The binder covered a largely hydrophobic surface of the arsenical resistance operon repressor from Bacillus subtilis, running from helices near the target's N-terminus to a C-terminal stretch rich in cysteines and charged residues.

Target sequence: MDETKSELLRKYEQKFKALADQKRLEIMYELCQRGKTCVCDLTEIFEVTQSKLSYHLKILLDANLITKETKGTWSYYDLNDEEVNGLLSEELCCIFRKKGEGDCC

Starting minibinder, 83 residues: SEAEEFLEELVEDAKDKTQAFMYFLAFYAYLKRKRKRGEISSKEFRRLARRFREAVAKKAKEEGSKELEEAAGMIRIFMAIVQ

Here is the predicted structure of the unmutated complex.
């Protein structure tokens, strides 16, 4: 793997690891459908403890795939549409094609 | 076709769920670029993306791979998110 590909993979590593989990994708899907959603509704929807849910939310938040807004004592989460769709970039296309194939970069 | 050859190469090379999912993201980005350039229609885009998921699921069944089975499920969910 050349140095340029290695740098691109490091840039996306946190996001790929955050995405490669079925529970976290289910959380993102629910946010996609509902829009901004409070943590209380999420714990009810997924029927999990708040600590287990918070673990997944922190991973998604740290990867910038969701956003958090706090109002009083309540936390609201929403999908970060710009970042999620931005993952599907021309840079990503180029990581997995050989140079000179003609359709990336 | 070039798109189908790329799809087949990626799925053949996929060994675990993380790799299969990353290859799907790369293939989806490739399809978005081709559609933006007018090289494939939206209908062809959706067909090829669905075919990738189906190929991963088929390989999972043939190899008895739980990892690839999970990858096919994750691909389905992600496609519903980004449409």
């Amino acid at each position: 793997m050349d140095e340029t590909k290695s740098e691109l993979l490091r840039k996306y590593e946190q996001k790929f690891k955050a995405l490669a989990d079925q529970k976290r994708l289910e959380i993102m899907y629910e946010l996609c459908q509902r829009g901004k959603t409070c943590v209380c509704d999420l714990t009810e929807i997924f029927e999990v403890t708040q600590s287990k849910l918070s673990y997944h939310l922190k991973i998604l938040l740290d990867a910038n795939l969701i956003t958090k807004e706090t109002k009083g004592t309540w936390s609201y989460y929403d999908l970060n549409d710009e970042e999620v769709n931005g993952l599907l970039s021309e840079e990503l296309c180029c990581i997995f094609r050989k140079k000179g194939e003609g359709d990336c970069c | 076709s070039e798109a189908e050859e790329f799809l087949e190469e990626l799925v053949e090379d996929a060994k675990d769920k993380t790799q299969a999912f990353m290859y799907f993201l790369a293939f989806y980005a490739y399809l978005k670029r081709k559609r933006k350039r007018g090289e494939i229609s939206s209908k062809e885009f959706r067909r090829l993306a669905r075919r990738f998921r189906e190929a991963v699921a088929k390989k999972a069944k043939e190899e008895g791979s739980k990892e690839l089975e999970e990858a096919a499920g994750m691909i389905r969910i992600f496609m519903a998110i980004v449409q």

Nothing was measured: all structures and effects on binding were computed. Each variant was made from the best design so far, called the reference, and compared with it. Edits always refer to the binder.

## Variant 1: Y30D and I77H

Given Y30D and I77H, predicted binding dropped. In helix 2, Asp30 kept the tyrosine's contact with target Cys93 and added a salt bridge to Arg97. In helix 4, His77 still met target Leu25 and also reached Glu26. The new polar contacts may not have repaid the loss of hydrophobic side chains.

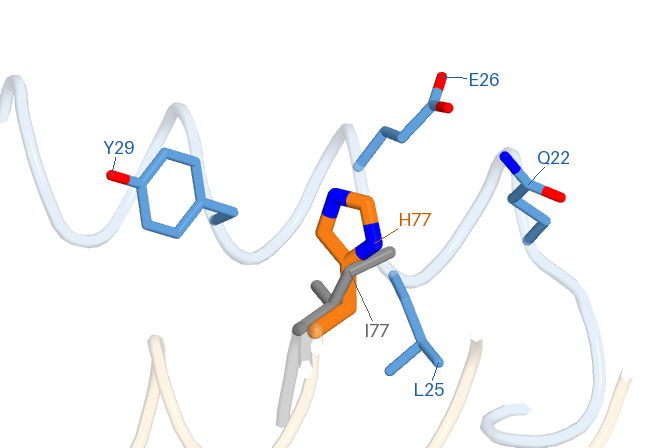
I77H beside target Gln22, Leu25, Glu26 and Tyr29, with the old side chain gray, the new one orange and target residues blue. These views use one predicted model apiece and draw its polar contacts as dashes; the discussion ignores those that don't recur across predictions.

## Variant 2: E2D and F6M

In the model, E2D with F6M seemed to leave complex formation unaffected, and neither was kept. Both helix 1 positions lost hold of target Arg97. New salt bridges, from binder Glu9 and Asp13 to target Lys99 and Lys98, perhaps compensated.

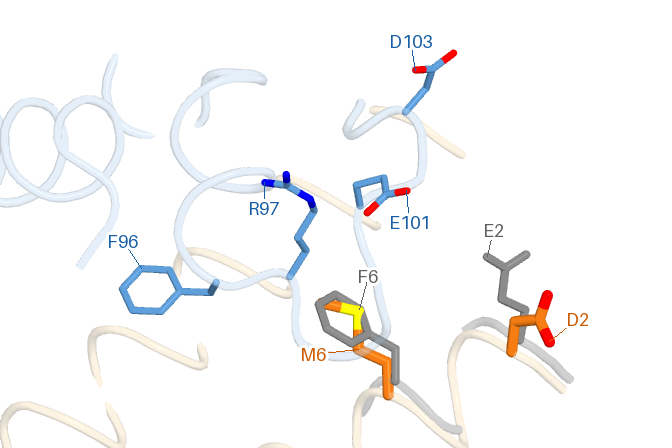
E2D and F6M with target Phe96, Arg97, Glu101 and Asp103.

## Variant 3: F6W

F6W made for a better predicted binder and was carried forward. Phenylalanine had rested against target Arg97, whereas tryptophan reached Cys93 too, suggesting that the larger ring covered this patch more fully. Binder Arg33 also gained a salt bridge to target Glu90.

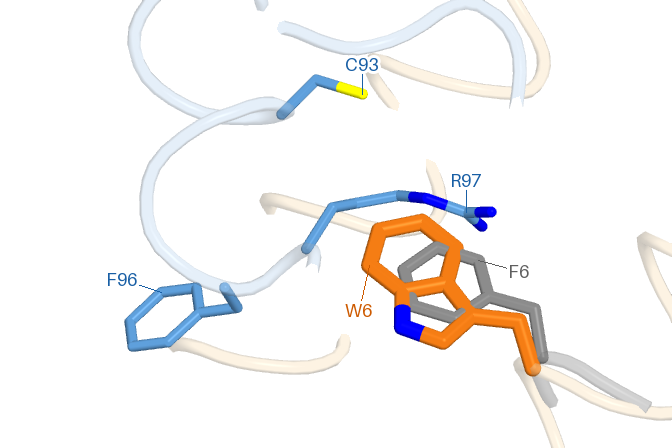
F6W with target Cys93, Phe96 and Arg97.

## Variant 4: W6F and A26R

Swapped into the reference, W6F and A26R severely impaired modelled binding. Position 6 let go of target Cys93 and Arg97. Binder Ala26 had nestled against target Leu92 and Phe96; arginine left Leu92, hydrogen-bonded to the Phe96 backbone and paired with Glu101. Undoing the tryptophan probably hurt, and a long, charged side chain may have suited alanine's hydrophobic site poorly.

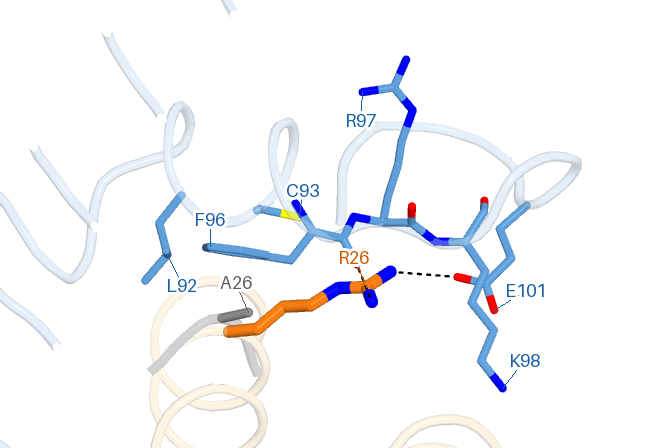
A26R with target Leu92, Phe96, Arg97 and Glu101.

## Variant 5: W6Y and K32R

W6Y and K32R left the design a stronger predicted binder, and both were kept. Tyr6 stayed against target Arg97 and replaced tryptophan's packing against Cys93 with a hydrogen bond to its backbone. Arg32, like the lysine, lay against target Leu88. The hydrogen bond was a plausible contributor, but neither edit was tested alone.

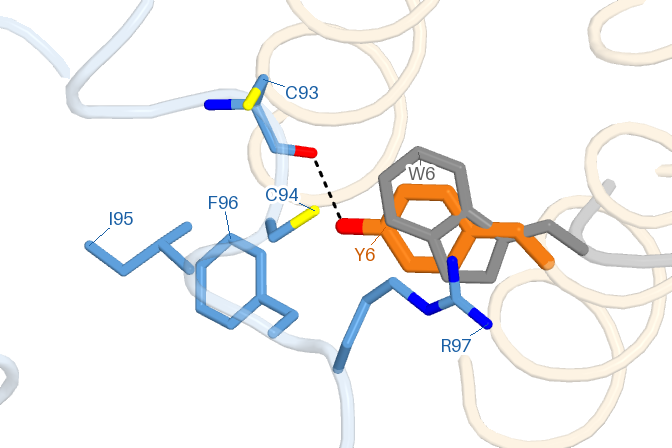
W6Y with target Cys93, Phe96 and Arg97.

## Variant 6: Y6F and A80L

Y6F with A80L seemed slightly unfavorable to computed binding. Without its hydroxyl, position 6 lost the bond to target Cys93, though the ring touched Phe96 and Arg97. In helix 4, Leu80 found no partner beyond target Tyr29, which alanine had already reached.

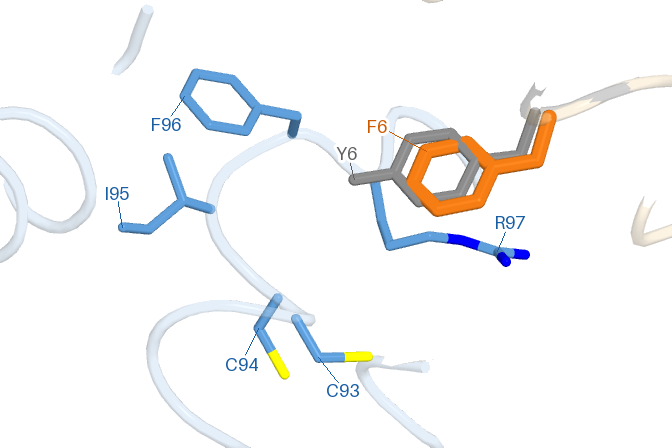
Y6F with target Cys93, Phe96 and Arg97.

## Variant 7: M22I and M74R

With M22I and M74R, predicted binding fell sharply. Ile22 retained methionine's contacts with target Phe16 and Phe96. Met74 had spanned target Ala20, Asp21, Gln22 and Leu25; arginine lost Gln22 and hydrogen-bonded to the Ala20 backbone. Either a partly buried charge at 74 or branching at 22 could have been costly.

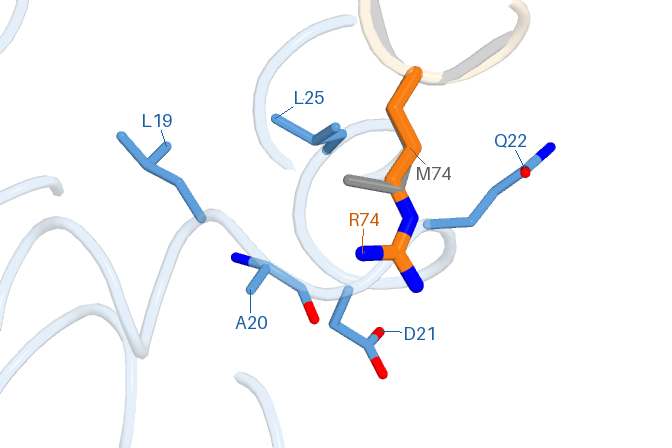
M74R with target Ala20, Asp21, Gln22 and Leu25.

## Variant 8: A26I

Relative to the reference, A26I was predicted to disfavor complex formation. Isoleucine touched target Phe96 as alanine had, but binder Tyr6 lost its hydrogen bond to target Cys93, and binder Glu2 its salt bridge to target Arg97. Extra bulk in helix 2 may have disturbed the seating of helix 1.

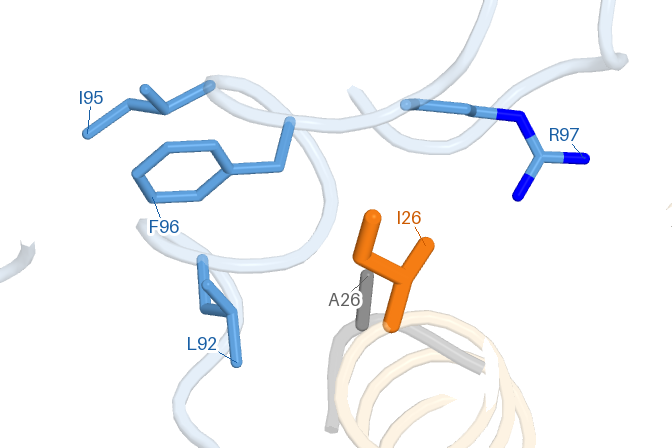
A26I with target Leu92, Ile95, Phe96 and Arg97.

## Variant 9: Y6D and M22S

Y6D and M22S made for a far worse binder in the model. Asp6 gave up target Cys93 and Arg97, while Ser22 lost target Phe96 and only grazed Phe16 and Leu9. The pose shifted, and binder Tyr23 and Ala26 also came away from target Phe96. Small polar side chains apparently could not hold this region together.

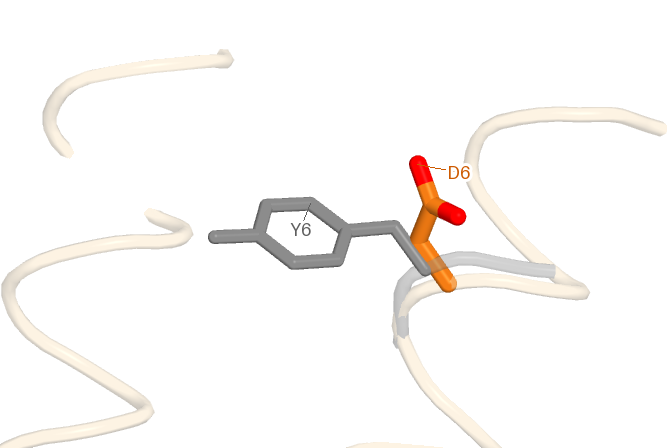
Y6D, with the old binder laid onto the new pose and no target residue near enough to draw.

## Variant 10: A80W and V82Q

Introducing A80W and V82Q impaired predicted binding. Trp80, for all its size, met only target Tyr29, as alanine had. Loop residue Val82 had leaned on target Leu88, which glutamine merely brushed, so a lost hydrophobic contact may have contributed.

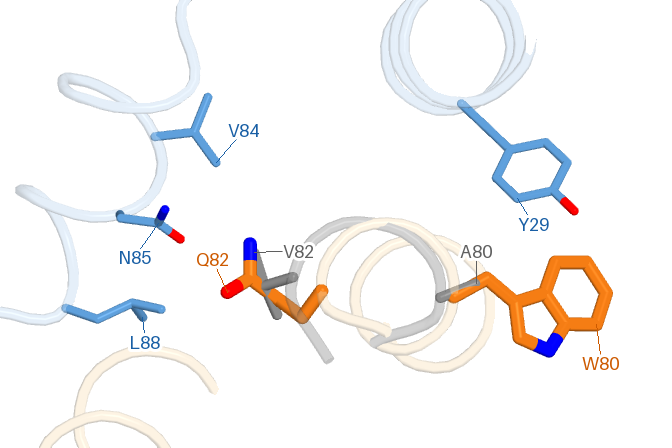
V82Q and A80W with target Tyr29, Val84, Asn85 and Leu88.

## Variant 11: E9R and F78Y

E9R and F78Y left the binder slightly weaker by prediction. Glu9 had skimmed target Lys98; arginine bonded to the Phe96 backbone and paired with Glu101, but brought its positive charge close to Lys98. Tyr78 kept target Leu88 and traded Val84 for Leu19. Repulsion, or the accompanying loss of binder Tyr6's hydrogen bond, may have outweighed the gains.

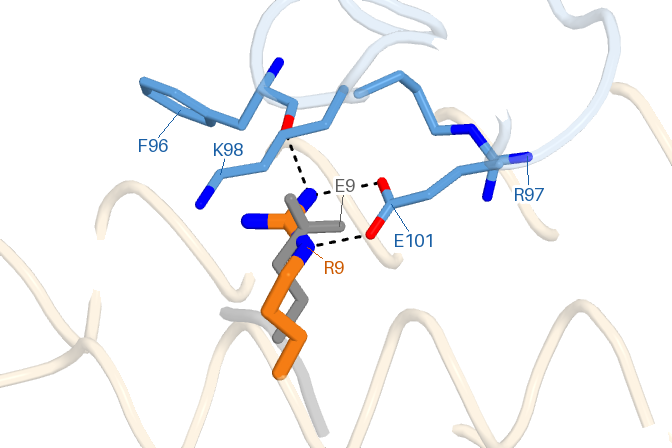
E9R with target Phe96, Arg97, Lys98 and Glu101.

## Variant 12: L25V and E39K

L25V with E39K appeared favorable to modelled binding, and this variant became the reference. In helix 2, Val25 kept leucine's contact with target Phe16 and added Leu87. Loop position 39 had no steady contact before or after, but nearby binder Arg37 gained a salt bridge to target Asp103. Valine may have fitted better, or the charge reversal may have eased the aspartate's approach.

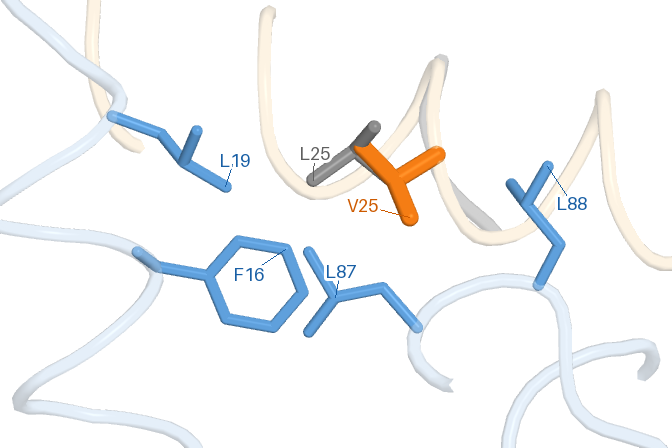
L25V with target Phe16, Leu19, Leu87 and Leu88.

## Variant 13: A26I

Given A26I, predicted binding stayed about level, so alanine remained. Isoleucine now reached beyond target Phe96 to Leu92, Cys93 and Ile95, while binder Glu2 again lost its salt bridge. The broader packing may have offset the cost seen in variant 8: an edit's effect can depend on its background.

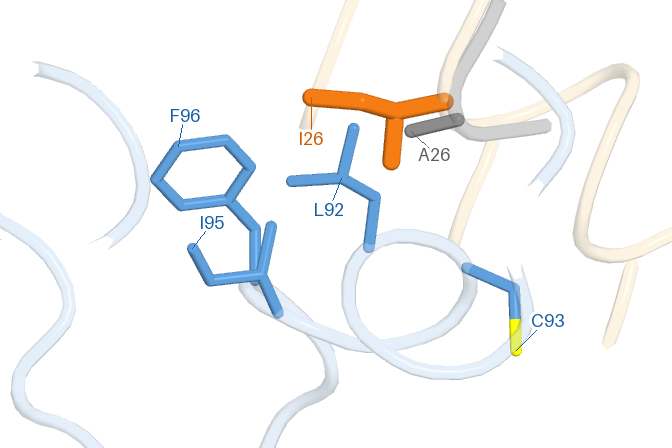
A26I with target Leu92, Cys93, Ile95 and Phe96.

## Variant 14: E2A and A26I

E2A with A26I seemed to leave computed complex formation unaffected, and the reference stood. Ile26 made the same broader contacts, and Ala2 replaced the salt bridge to target Arg97 with a backbone hydrogen bond. As in variant 2, that bridge looked dispensable.

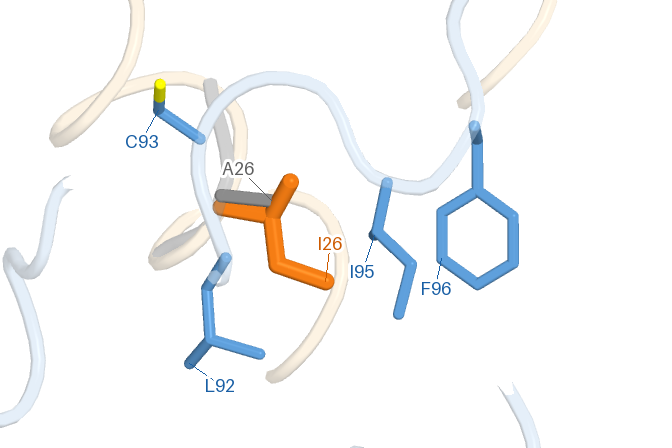
A26I with target Leu92, Cys93, Ile95 and Phe96.

## Variant 15: F21M and K34L

F21M and K34L made for a better predicted binder, and both helix 2 edits were kept. Met21 only brushed target Leu19 and Leu25, where phenylalanine had packed, and Leu34 lost lysine's faint contact with target Asp103. Binder Phe78 gained target Leu19, but the contacts did not clearly explain the improvement.

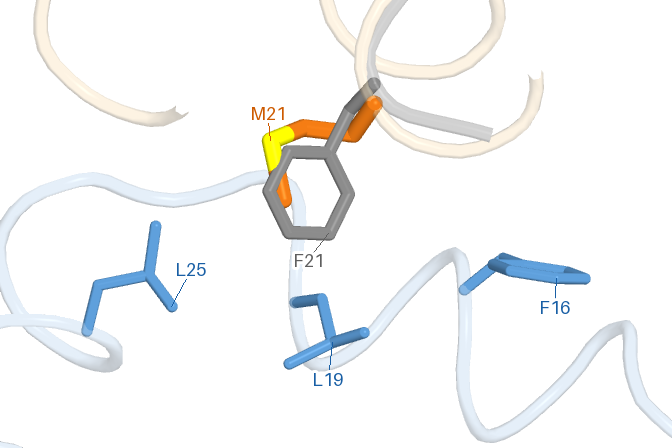
F21M with target Phe16, Leu19 and Leu25.

## Variant 16: Y28L

Swapped into the reference, Y28L slightly boosted predicted binding and was retained. Leucine lay against target Leu88 as tyrosine had, and binder Arg32 gained a hydrogen bond to the backbone of target Asn85. The smaller side chain perhaps made room for that arginine, one helical turn away.

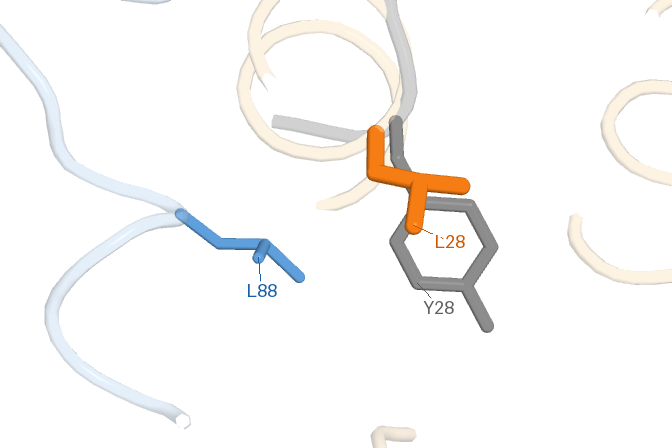
Y28L with target Leu88.

## Variant 17: M22R and Y23W

M22R and Y23W left the binder weaker in the model. Both positions kept their aromatic partners, while Arg22 added a salt bridge to target Glu13 and Trp23 reached target Lys98. However, binder Tyr6 and Leu10 lost target Phe96, suggesting that added charge or bulk disrupted the packing around that ring.

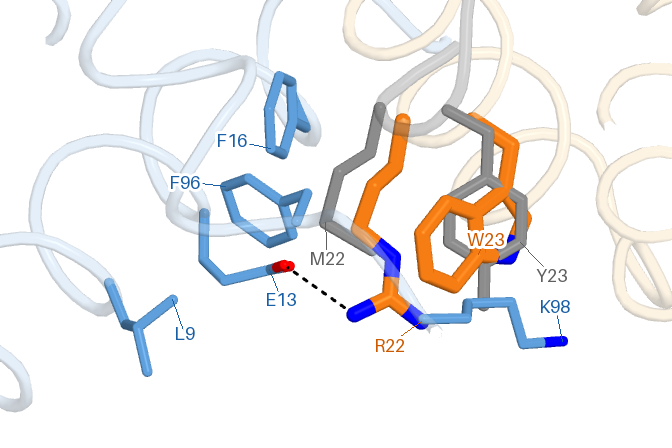
M22R and Y23W with target Glu13, Phe16, Phe96 and Lys98.

## Variant 18: Y6F and R32K

Y6F with R32K seemed inconsequential for predicted binding, and neither was adopted. Phe6 stayed against target Phe96 and Arg97, and Lys32 against target Leu88, but the hydrogen bonds to the target backbone at Cys93 and Asn85 vanished. In this background, packing apparently mattered more than those bonds.

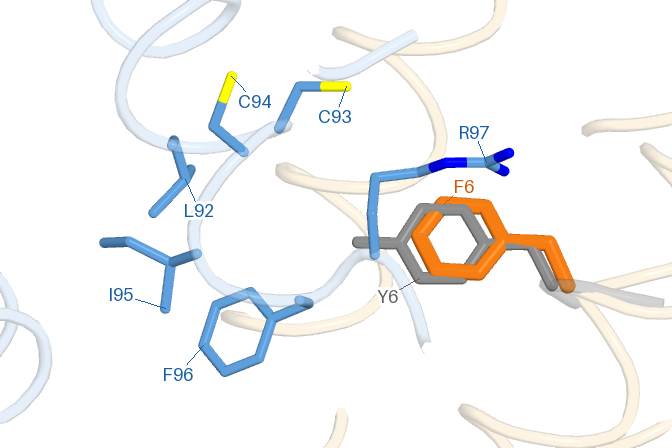
Y6F with target Cys93, Phe96 and Arg97.

## Variant 19: Y6F and A26R

With Y6F and A26R, computed binding dropped. Phe6 kept target Phe96 but lost Cys93 and Arg97. Arg26 kept target Phe96 and added Leu9, while binder Met22 came off Phe96. Since Y6F had been tolerated in variant 18, the arginine was the likelier cause, though it was never tested alone.

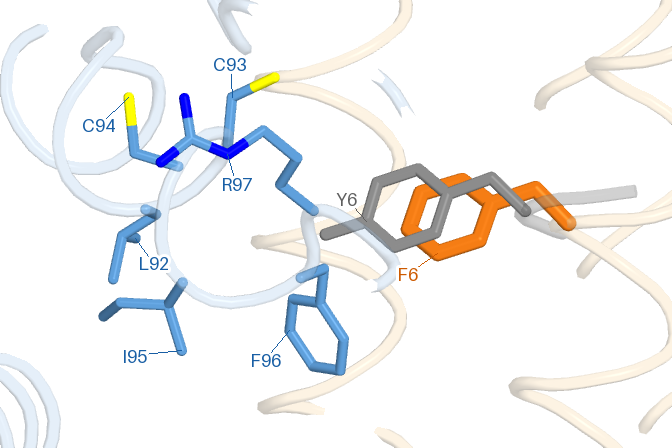
Y6F with target Leu92, Cys93, Phe96 and Arg97.

## The resulting design

Variant 16 was the best design, predicted to bind far better than the start. It carried F6Y, F21M, L25V, Y28L, K32R, K34L and E39K, and its interface was modelled with confidence.

Final sequence: SEAEEYLEELVEDAKDKTQAMMYFVAFLAYLRRLRKRGKISSKEFRRLARRFREAVAKKAKEEGSKELEEAAGMIRIFMAIVQ

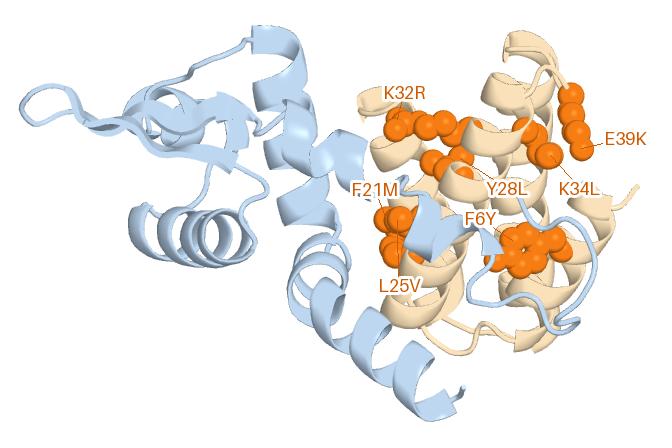
The whole final complex, with the target pale blue, the binder pale orange and side chains that differ from the start as orange spheres.

The predictions favored a hydrophobic enclosure for target Phe96, built from binder Tyr6, Leu10, Met22, Tyr23 and Ala26. Position 6 did best with an aromatic ring, and nothing tried at 26 beat the small alanine. Further along, binder Val25 met target Phe16 and Leu87, while binder Leu28, Ala29, Arg32 and Val82 surrounded target Leu88. On helix 4, the favored designs kept hydrophobic Met74, Ile77, Phe78 and Ile81 against the target stretch from Leu19 to Tyr29. At the rim, positively charged binder Arg33, Arg37 and Lys39 complemented target Glu90 and Asp103.

The predictions disfavored variants with arginine at 22, 26 or 74, small polar residues at 6 and 22, or polar replacements at 30, 77 and 82, although all of these came from paired edits. New salt bridges often appeared in variants predicted to bind worse, so the models favored preserving the hydrophobic fit first and matching charges around its edge.